# Designing an antibody Fv against an archaeal KH domain protein

The target is a KH domain-containing protein from a Candidatus Bathyarchaeota archaeon, and the sequence used here may be just one domain of it. The site spans helices, strands and loops, mixing charged side chains with hydrophobic patches.

Target sequence: MERVVNVVREVAYAIVGPNKVKVEHSEGNQTLLITLRAVDRKSAGLLIGKNGRIISAIRVIAQVVGQSVNRTMKVVVEVFTEGNRA

Starting Fv: VH: EVKLEESGGGLVQAGGSMKLSCVASGFNFRDYLFNWVRQSPEKGLEWVAEINDKRFGYATHYAESVKGRFSISRDDSRSTVYLQMNNLRAEDTGIYYCTRRSFYTPFQNTYWGQGTSVTVSS VL: DIVLTQSPASLAVSPGQRATISCRPSESVDDNLDSFMNWFQQKPGQPPKLLIYASEFLKSGVPARFTGSGSGTDFSLNIHPMEEDDIAMYFCQQLSPGGMTFGGGTKLEIK

HC and LC mark the binder's heavy and light chains; residues without either label belong to the target. Numbering is sequential along each chain. Every structure, and every gain, loss or lack of change, is computed rather than measured. Each step is compared with the reference, the best design so far.

## Step 1: HC D31N and LC S35I/F36M

What happens when an HC acid becomes an amide and two LC loop residues change with it?

Result: Predicted affinity decreases, and the starting design remains the reference. There, HC D31 forms a salt bridge with R41, LC F36 rests against V76 and LC S35 grazes K74. The variant cannot be placed reliably, so loss of the salt bridge or aromatic packing is only a possible cause.

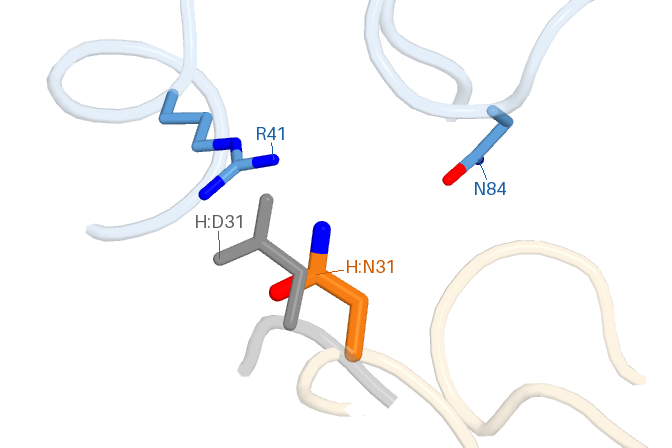
HC D31N near target R41 and N84, with the old side chain gray, the new one orange and target residues blue. These views use one predicted model apiece and draw its polar contacts as dashes; the description keeps to bonds found in a majority of the models.

## Step 2: HC R55M and LC L33P

How does the complex respond to methionine for arginine and proline for leucine?

Result: The pair is predicted to stabilize the complex and is carried forward. HC R55 has no lasting target contact, whereas methionine lies against R41, plausibly because a neutral chain approaches arginine more easily. LC P33 meets R59, V60 and Q63, as leucine does. Either replacement could be responsible.

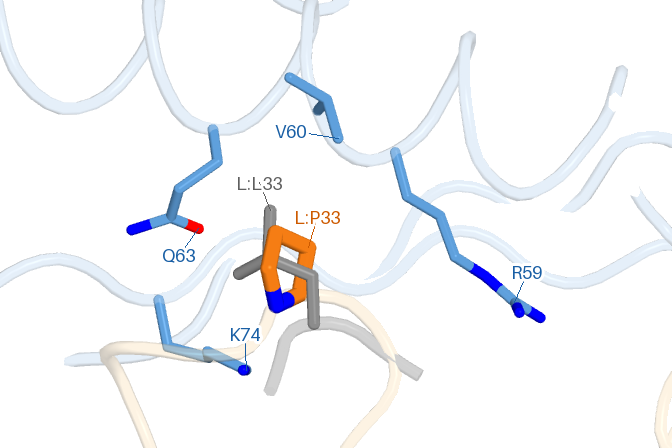
LC L33P with target R59, V60, Q63 and K74.

## Step 3: LC F36M/E56R

What follows from removing a ring and reversing a charge?

Result: Predicted affinity decreases sharply, so neither replacement is kept. In the reference, LC F36 contacts R59 and V76, while LC E56 hydrogen-bonds to the backbone of N29, Q30 and T31 and to the T31 side chain. Arginine cannot accept hydrogen bonds as glutamate does, which may matter, but the variant yields no dependable model.

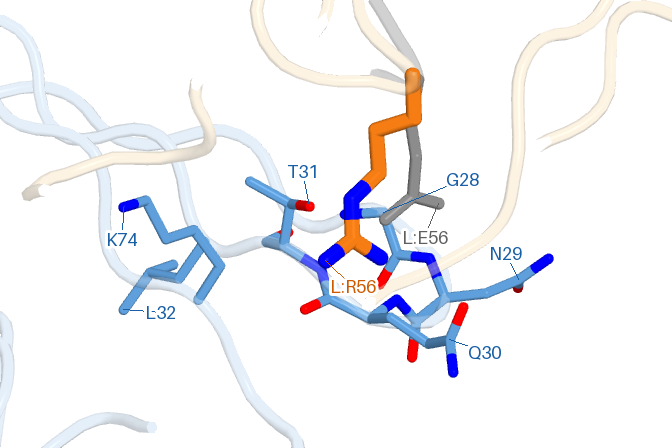
LC E56R, overlaid on the earlier design's pose, with target G28, N29, Q30, T31, L32 and K74.

## Step 4: LC A54E

What does glutamate do in place of this small side chain?

Result: It is predicted to destabilize the complex greatly, and alanine stays. The methyl group of LC A54 sits against V76. The variant's binding geometry is uncertain, but a larger, charged group probably fits this hydrophobic spot poorly.

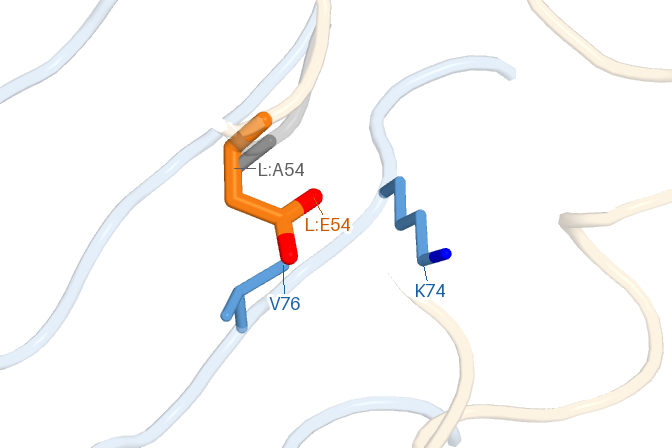
LC A54E beside target K74 and V76.

## Step 5: LC D30N

How does an amide compare with an acid near K74?

Result: Predicted affinity increases, and LC N30 joins the reference. Although LC D30 forms a salt bridge with K74 in the starting design, by now it only brushes K74 and Q63. Asparagine leans on K74 and hydrogen-bonds to the T72 backbone. Its ability to donate a hydrogen bond may explain the gain, though new contacts also appear elsewhere, including HC F56 with I48.

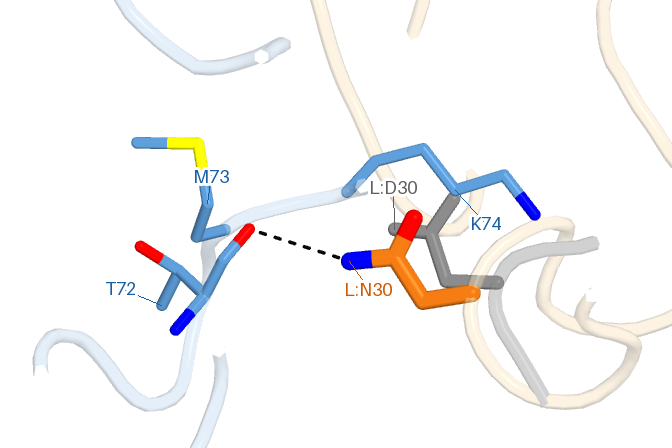
LC D30N with target T72, M73 and K74.

## Step 6: HC D31G and LC N30S/D34N

What if two acids are removed and the new asparagine becomes serine?

Result: A large decrease in predicted affinity leaves the reference unchanged. Glycine at HC 31 gives up the salt bridge and packing with R41. LC S30 loses the bond to T72, and LC N34 makes a hydrogen bond to R59 in place of a salt bridge. All three may contribute.

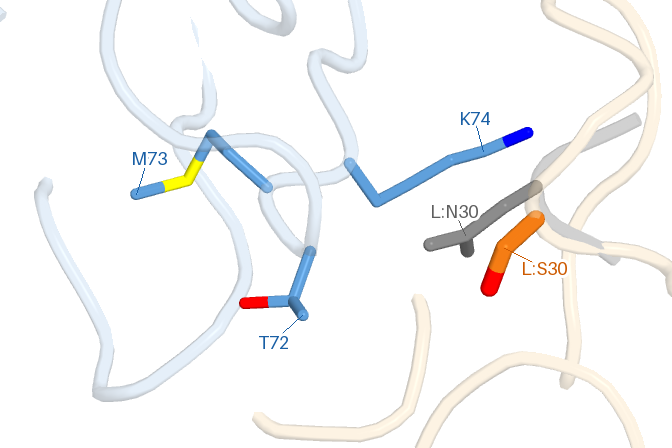
LC N30S with target T72, M73 and K74.

## Step 7: LC D34N

What does this replacement do alone?

Result: Predicted affinity decreases, though less than in step 6, and aspartate is retained. LC D34 hydrogen-bonds to S56 and pairs with the charge of R59. Asparagine still touches both but loses the S56 hydrogen bond and the salt bridge, suggesting that the carboxylate matters. The other replacements in step 6 probably add a cost of their own.

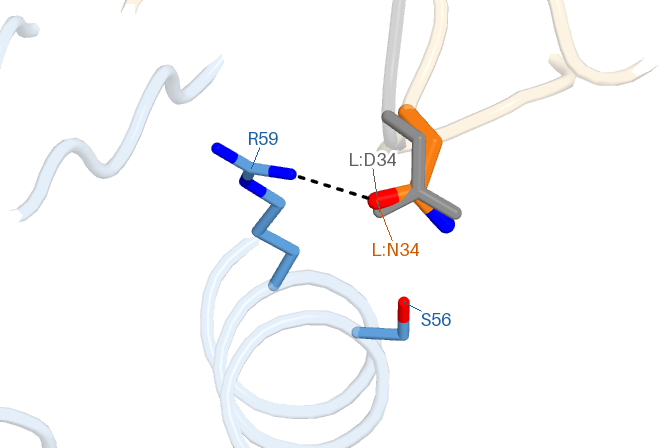
LC D34N beside target S56 and R59.

## Step 8: LC S35E

What comes of placing glutamate near K74?

Result: The replacement is predicted to destabilize the complex and is dropped. Serine and glutamate both bond to K74 through their backbone, and no salt bridge appears. The added charge may be costly to bring into the interface unpaired, although the local contacts do not settle the cause.

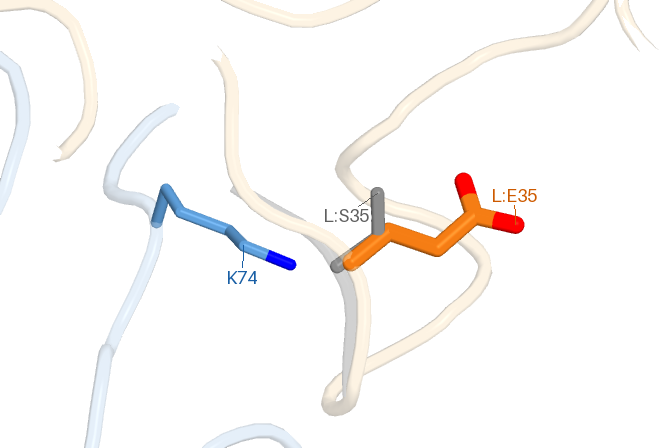
LC S35E beside target K74.

## Step 9: HC T105G and LC V29I

How does the design fare with one side chain removed and another enlarged?

Result: Predicted affinity increases, making this the reference. HC T105 contacts F80, whereas glycine only skims R59 and E78. Its neighbors gain packing, HC P106 against V76 and HC F107 against F80 and A86, so glycine may let the loop resettle. LC I29 keeps valine's backbone bond to K74. Neither replacement is tested alone.

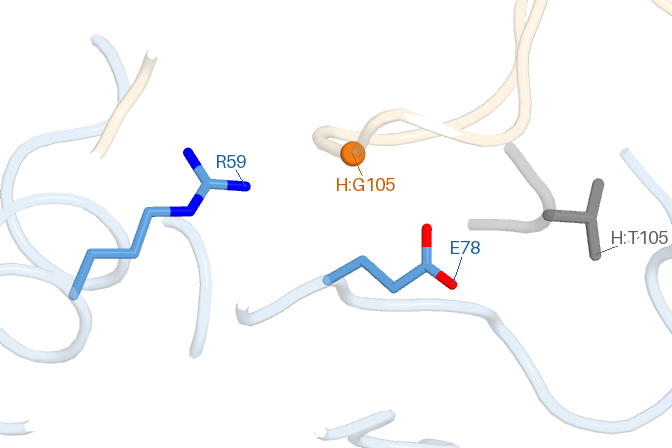
HC T105G with target R59 and E78, the old binder overlaid on the new pose.

## Step 10: HC N52G/Q108R

What happens when two residues that currently lack a firm target contact change?

Result: Predicted affinity stays about level, and the reference stands. HC G52 remains out of steady contact. HC R108 forms a salt bridge with E78 but also approaches the positive R37, while the salt bridge from HC D53 to R41 disappears. These effects may cancel.

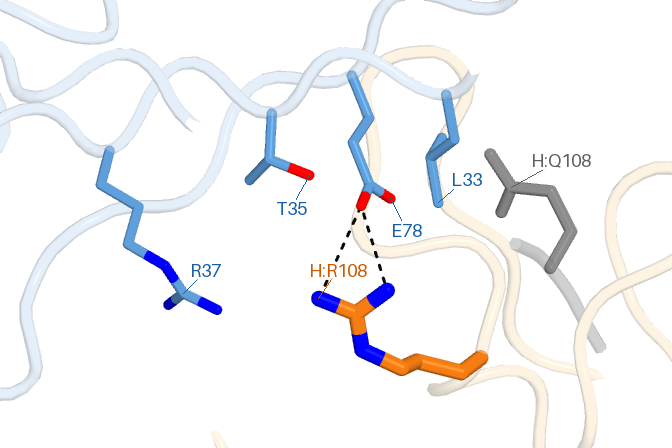
HC Q108R with target L33, T35, R37 and E78, the old binder overlaid on the new pose.

## Step 11: HC D53F/T110S and LC I29V

What is the effect of trading an acid for a ring while trimming two side chains?

Result: The combination is predicted to destabilize the complex and is set aside. HC F53 loses the salt bridge to R41, and HC S110 loses threonine's hydrogen bond to the A86 backbone. LC V29 preserves the backbone bond to K74, making the HC replacements the likelier causes.

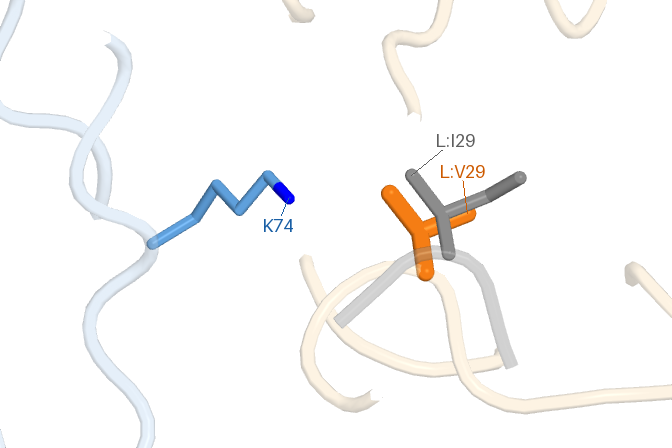
LC I29V beside target K74.

## Step 12: HC F103G and LC E56D

What if a phenylalanine becomes glycine and a glutamate is shortened?

Result: Predicted affinity decreases, and both are discarded. Glycine gives up the packing of HC F103 against R41, A44 and I48. LC D56 keeps its charge and the bond to N29 but loses those to Q30 and T31, perhaps for lack of reach. The two costs cannot be separated.

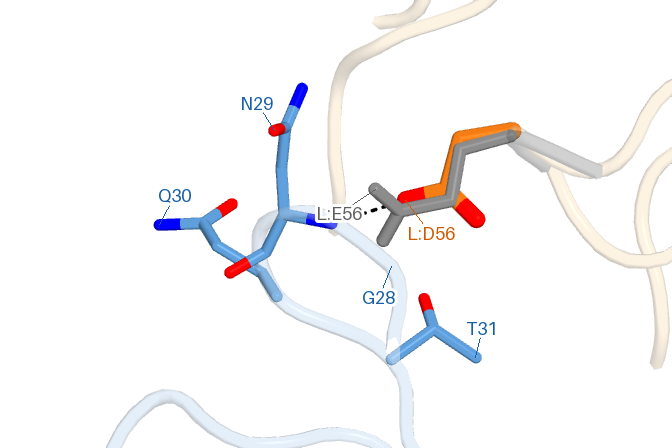
LC E56D with target G28, N29, Q30 and T31.

## Step 13: HC R100L/Y104F and LC I29L

How do two conservative replacements fare alongside removal of an arginine?

Result: Predicted affinity is essentially unchanged, so the reference holds. HC L100 loses arginine's bond to the A86 backbone. HC F104 stays against G52, exchanges I55 for I48, and bonds through its backbone to R59 instead of V79. LC L29 maintains the backbone bond to K74. These positions seem tolerant, unless opposing effects balance.

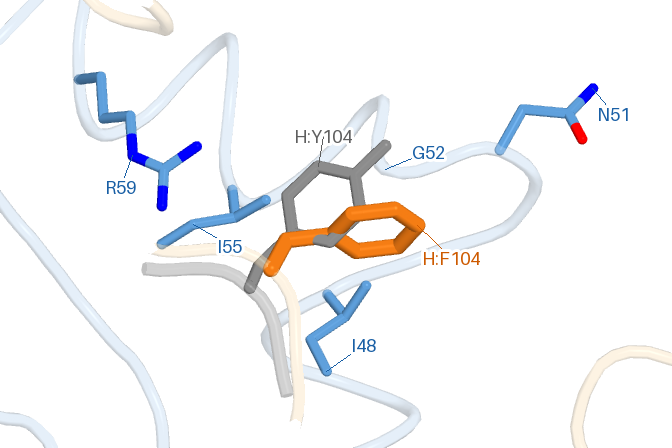
HC Y104F with target I48, N51, G52, I55 and R59.

## Step 14: HC F107N/Q108R and LC P97I

What does arginine at HC 108 do in different company?

Result: Together, these replacements are predicted to stabilize the complex, and all enter the reference. HC N107 gives up the ring's contacts with F80 and A86. HC R108 again pairs with E78 near R37, but now also hydrogen-bonds to T35 and lies against F80. LC I97 makes only glancing contact with N51, G52 and S56. Removing the ring may make room for arginine, though no single replacement can take the credit.

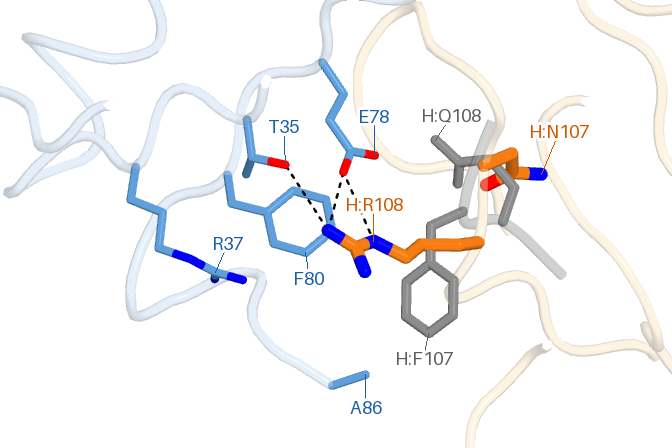
HC F107N/Q108R with target T35, R37, E78, F80 and A86.

## Step 15: HC Y32E/D53R

What follows from rearranging the charges around R41?

Result: Predicted affinity decreases, and the pair is not adopted. HC Y32 scarcely reaches N84, whereas glutamate hydrogen-bonds to it and forms a salt bridge with R41. However, HC R53 loses aspartate's bridge to R41, and HC M55 loses its packing there. Those losses may outweigh the new bonds.

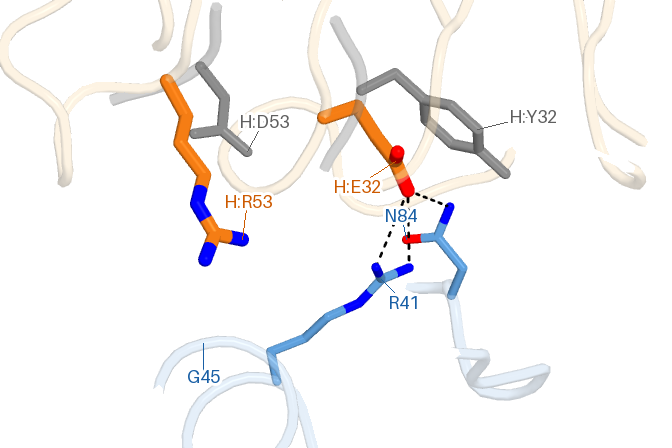
HC Y32E/D53R with target R41, G45 and N84.

## Step 16: HC R30W and LC F57Q

What happens when one chain gains an aromatic residue and the other loses one?

Result: The exchange is predicted to destabilize the complex, and the reference is retained. HC W30 lies against R41, which the original arginine hardly reaches. LC Q57 keeps contact with L33 but loses the ring's coverage of S26, G28 and T31, a plausible source of the decrease.

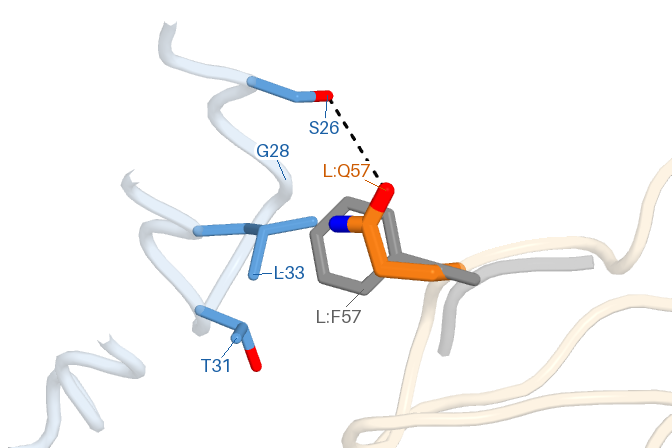
LC F57Q with target S26, G28, T31 and L33.

## The final design

The best design comes from step 14 and carries HC R55M/T105G/F107N/Q108R and LC V29I/D30N/L33P/P97I. Its predicted affinity is far above that of the start, and its interface is modelled with confidence.

Final Fv: VH: EVKLEESGGGLVQAGGSMKLSCVASGFNFRDYLFNWVRQSPEKGLEWVAEINDKMFGYATHYAESVKGRFSISRDDSRSTVYLQMNNLRAEDTGIYYCTRRSFYGPNRNTYWGQGTSVTVSS VL: DIVLTQSPASLAVSPGQRATISCRPSESINDNPDSFMNWFQQKPGQPPKLLIYASEFLKSGVPARFTGSGSGTDFSLNIHPMEEDDIAMYFCQQLSIGGMTFGGGTKLEIK

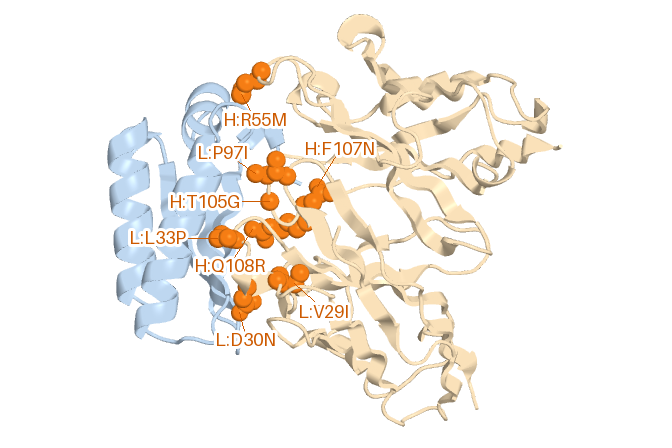
The whole final complex, with the target pale blue, the binder pale orange and side chains that differ from the start as orange spheres.

## What this target wants from a binder

The clearest evidence comes from single replacements. The predictions favor asparagine at LC 30 for the T72 backbone, aspartate at LC 34 for S56 and R59, and a small alanine at LC 54 against V76.

Combined replacements suggest keeping acids at HC 31 and HC 53 around R41, with methionine at HC 55 alongside, and glutamate at LC 56 for N29, Q30 and T31. They also favor aromatic rings at HC 103 against A44 and I48, LC 36 against R59 and V76, and LC 57 over S26, G28, T31 and L33. Glycine at HC 105 and an arginine at HC 108 facing E78 are supported only in combination with other changes.

The predictions argue against glutamate at LC 35 or LC 54, neutralizing LC D34 and, less certainly, shortening LC E56 or reversing its charge. Acids appear to help where they reach a definite partner, and a nearby lysine alone is not enough.